The target is a MoaD/ThiS family protein from Maribrevibacterium harenarium.

Target sequence: MTCVKPLIRVSLSKKPACSPSKGVKVVIGVVPMKINVLFFASAKDVFRCAATDVVLEEACTVLALKQQLASQFDVPLAEVEKLRASIDQDFARDEDLVDPQQHREVALFPPVTGG

Starting nanobody, numbered sequentially along the chain: QVQLVESGGGLVQAGGSLRLSCAASGNIGNIYVWGWYRQTPGSQRELVATIMLSKDDYAGNTNYVDSVKGRFTISGDNAKNTVYLQMSSLKPEDTAVYYCNLKDGGYDGYEPPEYWGQGTQVTVSS

Folding the sequences together gives this model.
Amino acid sequence: MTCVKPLIRVSLSKKPACSPSKGVKVVIGVVPMKINVLFFASAKDVFRCAATDVVLEEACTVLALKQQLASQFDVPLAEVEKLRASIDQDFARDEDLVDPQQHREVALFPPVTGG
Amino acid sequence: QVQLVESGGGLVQAGGSLRLSCAASGNIGNIYVWGWYRQTPGSQRELVATIMLSKDDYAGNTNYVDSVKGRFTISGDNAKNTVYLQMSSLKPEDTAVYYCNLKDGGYDGYEPPEYWGQGTQVTVSS
């Protein structure tokens, strides 16, 4: 069960496909792809759900994705920024890229508390 | 100081089944990824299946290489710190050394600890 507000585009939207003045390639066939975002452990309490889908038109950082999720779910950004992430079950840093053409899943989970 | 102990390999006829097990000893974190890999002589080690688990949630996300989808099932048992690979409808091309892998996401570093088992031979005769 996903718990989302009315759909708001979570994307780094680019201009519509239009002809730039320089001989650049036609932007045809760019298809937005879904990334399944999973919330583990106490991250489920932060977002009040276990999963959501987000549509990405292009790659974005893990940090940018967290910021969009915080806004979309109306959750304090500080609570979301604390979470650790994985991309397709590889543990990831905030600066790593989530690429909708290569990746299918991001998991968010609480940090390990020190000693 | 996590050690992985594999078991369940052996010789089986085509169409048969085996269940591999891998138990972790020592302390692991709250979030982790189990994996099974396999290797034949002269080839690179191949991912077979993974499962991401947390101690709070038993349902994990799984991933499989296409050649084993529908035939192999990965599962975990948090109480036993153990991962399983149920292999069914085995084919001669499944013959390989199977390795258990654990990535422990309980650390705050960018390079989580990764552990490997010693490998167990699976041989599927025609």

All structures here are computed rather than measured, so every effect on binding is a prediction.

## Candidate 1: positions 54 and 57

Mutating the nanobody's serine 54 to arginine and aspartate 57 to threonine is predicted to diminish binding. In the parent sequence, the best design so far, Ser54 grazes target Phe40 and Asp57 forms a salt bridge with target Lys44. The candidate has no reliable pose. Removing an acid and adding a base near that lysine may both contribute.

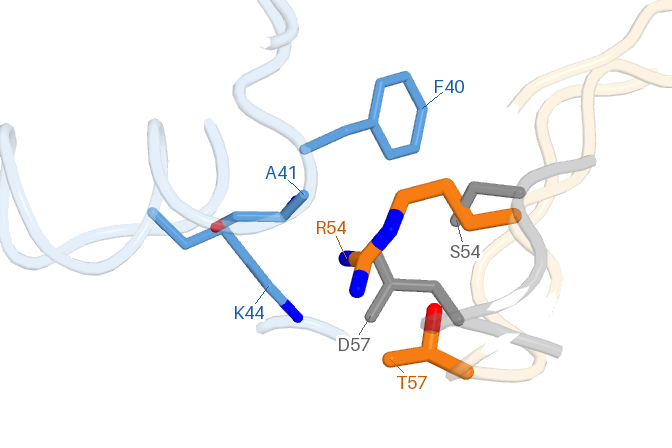
Serine 54 to arginine and aspartate 57 to threonine near target Phe40 and Lys44, with old side chains gray, new ones orange and target residues blue. Only one of the repeated predictions is pictured each time, with dashes for its possible hydrogen bonds; some don't hold up in repeat predictions, and the text doesn't count them.

## Candidate 2: positions 103 and 104

Lysine 103 to aspartate, with aspartate 104 to phenylalanine, is expected to hurt. In CDR3, Lys103 pairs with target Asp90, while Asp104 only brushes target Phe91. No convincing complex emerges, plausibly because like charges replace the salt bridge.

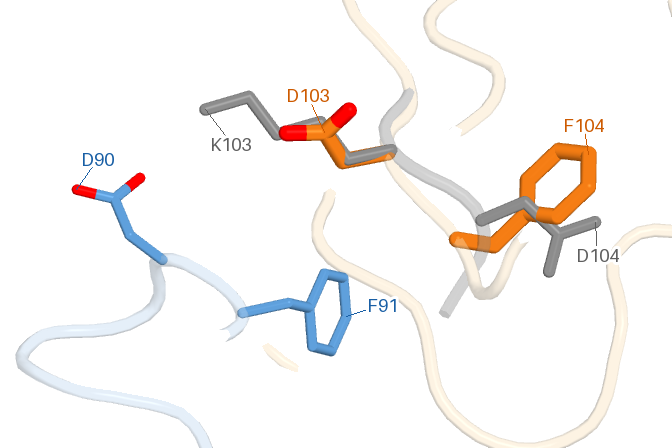
Lysine 103 to aspartate and aspartate 104 to phenylalanine, overlaid on the parent's pose beside target Asp90 and Phe91.

## Candidate 3: positions 33, 106 and 110

Together, valine 33 to methionine, glycine 106 to serine and tyrosine 110 to arginine are computed to be unfavorable. Val33 rests against target Gln89 and Phe91, Gly106 skims target Arg84 and Val112, and Tyr110 lies on target Arg93. The new pose is uncertain. Crowding at 33 or repulsion between arginines could be responsible.

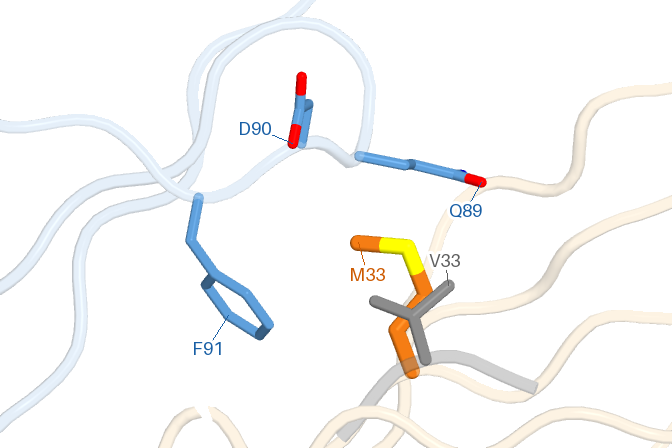
Valine 33 to methionine beside target Gln89, Asp90 and Phe91.

## Candidate 4: positions 56, 103 and 108

Aspartate 56 to tryptophan, lysine 103 to isoleucine and aspartate 108 to glutamate are jointly expected to hurt. Both aspartates make only glancing contact, Asp56 with target Ala41 and Asp108 with target Arg84 and Val112. The candidate cannot be placed reliably. Losing the bridge to target Asp90 is again a suspect, though the bulky tryptophan could also interfere.

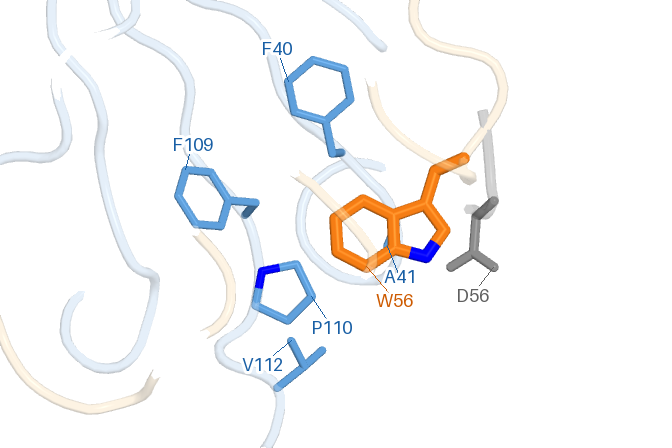
Aspartate 56 to tryptophan near target Phe40, Ala41 and Phe109.

## Candidate 5: position 105

Glycine 105 to serine is computed to be neutral. Serine keeps the backbone hydrogen bond to target Arg84 and adds contact with target Phe91, while nanobody Tyr107 settles against target Val112. A side chain fits here, but this small polar one may bury too little surface to matter.

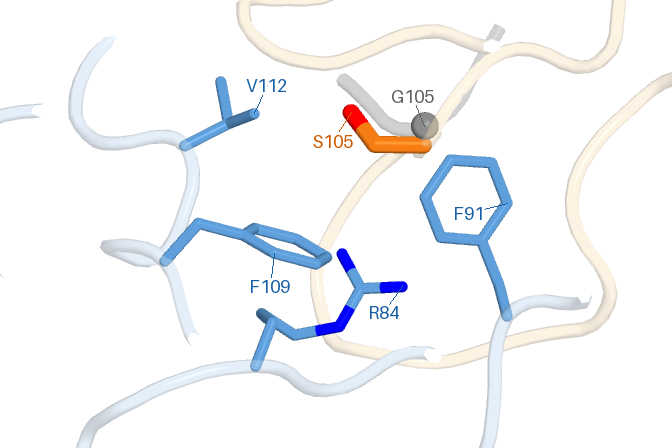
Glycine 105 to serine among target Arg84, Phe91 and Phe109.

## Candidate 6: position 106

Binding is predicted to stay about the same with glycine 106 to tyrosine. Tyrosine packs against target Val112, which glycine only skims, but nanobody Gly105 loses its backbone bond to target Arg84. The two effects may cancel.

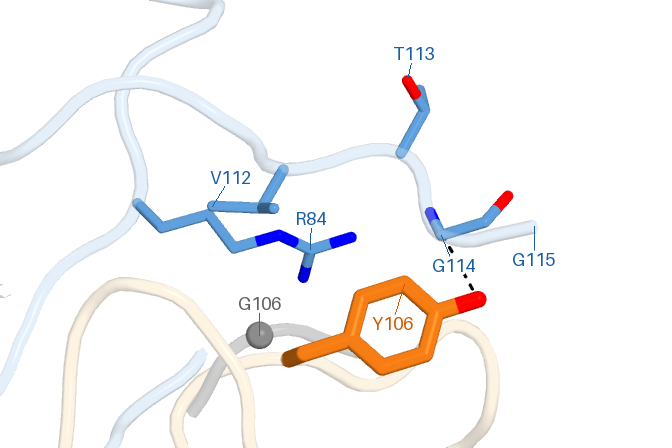
Glycine 106 to tyrosine near target Arg84 and Val112.

## Candidate 7: position 108

Aspartate 108 to asparagine is expected to make little difference. Fleeting contacts with target Arg84 and Val112 give way to no lasting contact, suggesting that this charge contributes little. The starting sequence remains the parent.

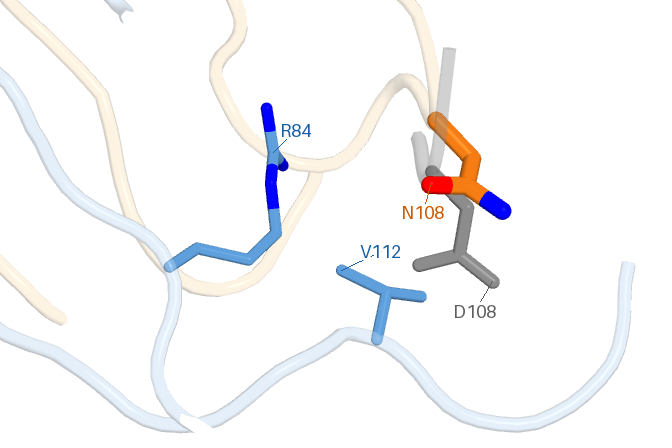
Aspartate 108 to asparagine near target Arg84 and Val112.

## Candidate 8: positions 52 and 109

Methionine 52 to threonine, paired with glycine 109 to aspartate, is predicted to diminish binding. Met52 in CDR2 reaches across target Phe40, Ser86, Gln89, Ala107 and Phe109, whereas Gly109 hardly meets target Arg84. No dependable pose results. Threonine is probably too short to cover the patch, although losing glycine could also strain CDR3.

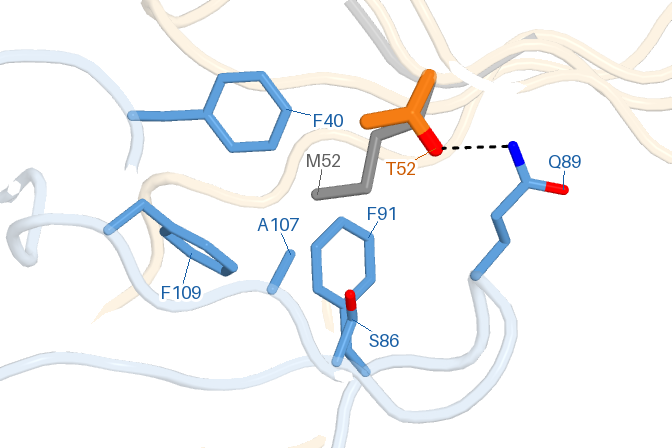
Methionine 52 to threonine facing target Phe40, Ala107 and Phe109.

## Candidate 9: position 105

Glycine 105 to phenylalanine is predicted to boost binding. The backbone bond to target Arg84 gives way to packing against target Ser86, Gln89, Asp90, Phe91 and Phe109. Elsewhere, nanobody Val33 leaves target Phe91, and Tyr110 trades packing on target Arg93 for a backbone hydrogen bond. The ring appears to fill space that glycine and serine leave open. This candidate becomes the parent sequence.

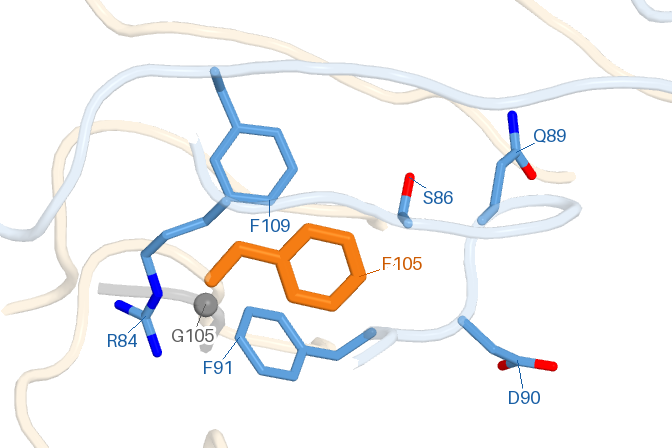
Glycine 105 to phenylalanine among target Gln89, Phe91 and Phe109.

## Candidate 10: positions 52 and 106

Methionine 52 to glutamate plus glycine 106 to serine is computed to be strongly unfavorable. In the parent, Met52 covers target Phe40, Ala107 and Phe109, and Gly106 brushes target Val112. The candidate finds no credible pose. Burying a charge in that nonpolar patch is the likelier cause, since position 106 earlier tolerates tyrosine.

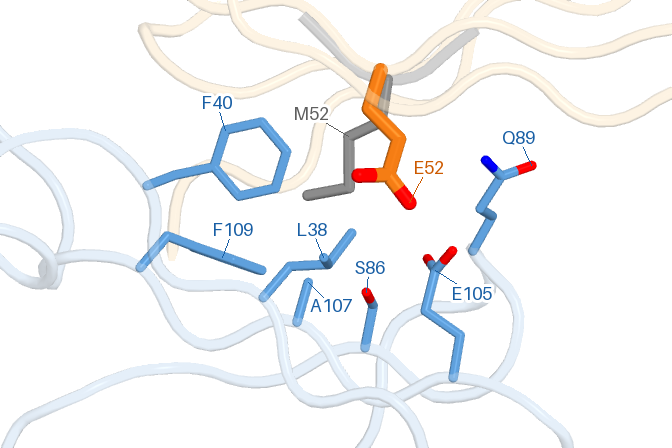
Methionine 52 to glutamate, overlaid on the parent's pose near target Phe40, Ala107 and Phe109.

## Candidate 11: position 54

Serine 54 to aspartate is expected to help. Where serine only grazes target Phe40, aspartate packs against it, hydrogen-bonds to the backbone of target Ala41 and forms a salt bridge with target Lys44. Nanobody Asn63 also gains a bond to target Gln89, while Asn61 leaves target Leu38. A short acid seems well matched to a backbone donor beside a positive charge. The mutation joins the parent sequence.

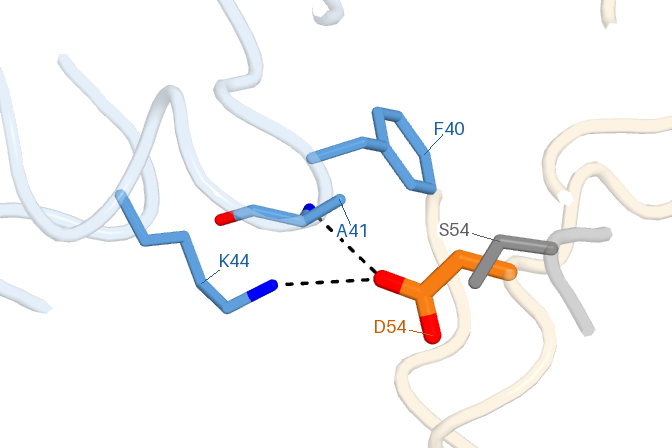
Serine 54 to aspartate beside target Phe40, Ala41 and Lys44.

## Candidate 12: positions 31 and 51

Isoleucine 31 to valine and isoleucine 51 to phenylalanine together are predicted to boost binding greatly. Val31 in CDR1 keeps the contact with target Phe109 and adds target Phe40. Position 51 hardly reaches target Gln89 before or after. These modest changes do not explain so large a gain, and neither mutation can be credited alone. Both are carried forward.

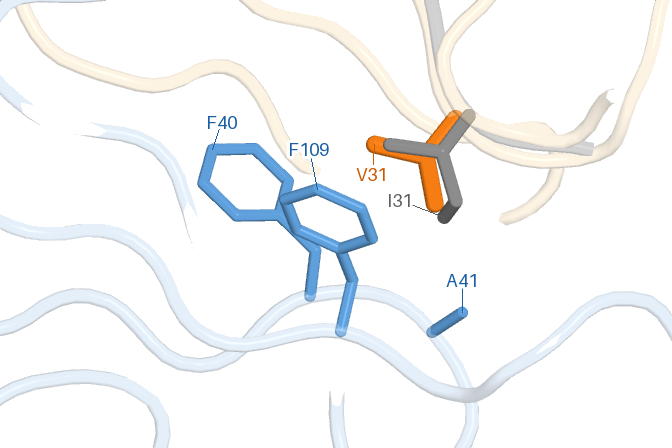
Isoleucine 31 to valine near target Phe40 and Phe109.

## Candidate 13: position 53

Leucine 53 to methionine is expected neither to help nor to hurt. Both side chains only skim target Phe40, suggesting a peripheral position. Nanobody Tyr110 switches from backbone bonding back to packing against target Arg93. The parent keeps leucine.

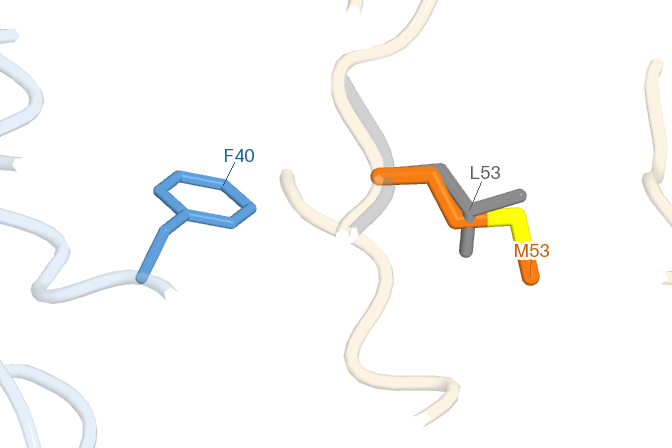
Leucine 53 to methionine beside target Phe40.

## Candidate 14: positions 50, 53 and 107

Combining threonine 50 to serine, leucine 53 to methionine and tyrosine 107 to phenylalanine is computed to be favorable. Ser50 preserves the hydrogen bond to target Gln89, and Met53 still just brushes target Phe40. Phe107 retains the backbone bond to target Arg84 and newly packs against Arg84 and Phe91. Since Met53 alone is neutral, the gain probably involves position 50, 107 or both. All three enter the parent sequence.

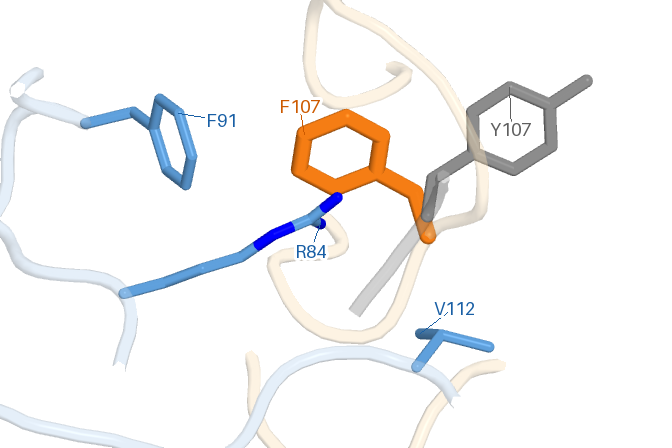
Tyrosine 107 to phenylalanine near target Arg84 and Phe91.

## Candidate 15: positions 50 and 54

Serine 50 to leucine with aspartate 54 to leucine is expected to hurt badly, and no trustworthy pose remains. Leucine side chains cannot reproduce the bond from Ser50 to target Gln89, or those from Asp54 to target Ala41 and Lys44. Leaving these polar partners unsatisfied is a plausible cause, though each position's share is unknown.

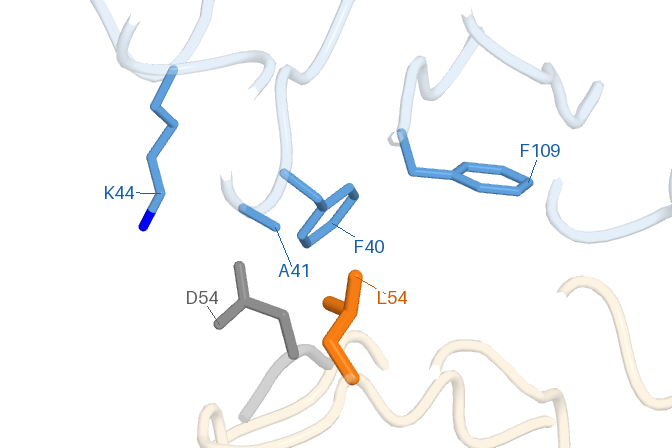
Aspartate 54 to leucine near target Phe40, Ala41 and Lys44.

## Candidate 16: positions 105 and 107

Phenylalanine 105 to tyrosine and phenylalanine 107 to methionine are predicted to leave binding essentially unchanged. Tyr105 still packs against target Gln89, Phe91 and Phe109, giving up Ser86 and Asp90 but hydrogen-bonding to the backbone of Gln89 and Phe91. Met107 keeps the backbone bond to target Arg84 and loses the ring's packing, while nanobody Tyr110 regains packing on target Arg93. Gains may offset losses, and the parent stands.

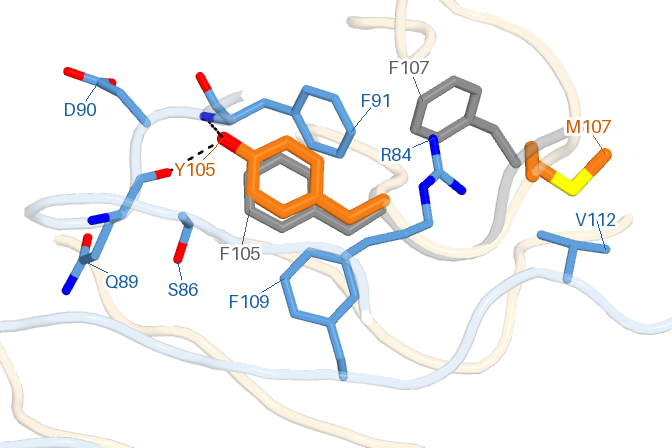
Phenylalanine 105 to tyrosine and phenylalanine 107 to methionine near target Arg84, Gln89 and Phe91.

## What the predictions favor

Candidate 14 is the best overall, carrying Val31, Ser50, Phe51, Met53, Asp54, Phe105 and Phe107. Its modeled interface is confident, and it is predicted to bind far better than the starting nanobody.

Final sequence: QVQLVESGGGLVQAGGSLRLSCAASGNIGNVYVWGWYRQTPGSQRELVASFMMDKDDYAGNTNYVDSVKGRFTISGDNAKNTVYLQMSSLKPEDTAVYYCNLKDFGFDGYEPPEYWGQGTQVTVSS

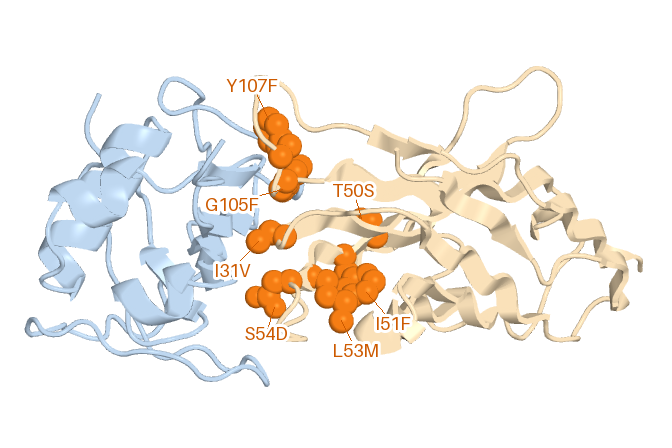
The final complex, with the target pale blue, the nanobody pale orange and the mutated side chains as orange spheres.

The predictions favor nonpolar cover for the target's Phe40, Phe91 and Phe109. On the nanobody, that means an aromatic ring at 105, methionine at 52 and valine at 31, the last adopted together with Phe51. Phe107 and Pro112 add packing on target Phe91, and Tyr58 on target Phe40, although the ring at 107 appears replaceable when 105 is tyrosine.

Around this core, the models favor matched polar partners: nanobody Asp54 for target Ala41 and Lys44, Lys103 for target Asp90, Glu111 for target Arg93, and a small hydroxyl side chain at 50 for target Gln89. Framework Asn61 bonds to target Asn36, Gln89 and Glu105. Extra bulk at nanobody position 106 and conservative swaps at 53 or 108 offer little alone.

The changes to avoid, all inferred from combined mutations, are shortening or charging nanobody residue 52, removing the positive charge at 103, placing a base near target Lys44, and making positions 50 and 54 hydrophobic.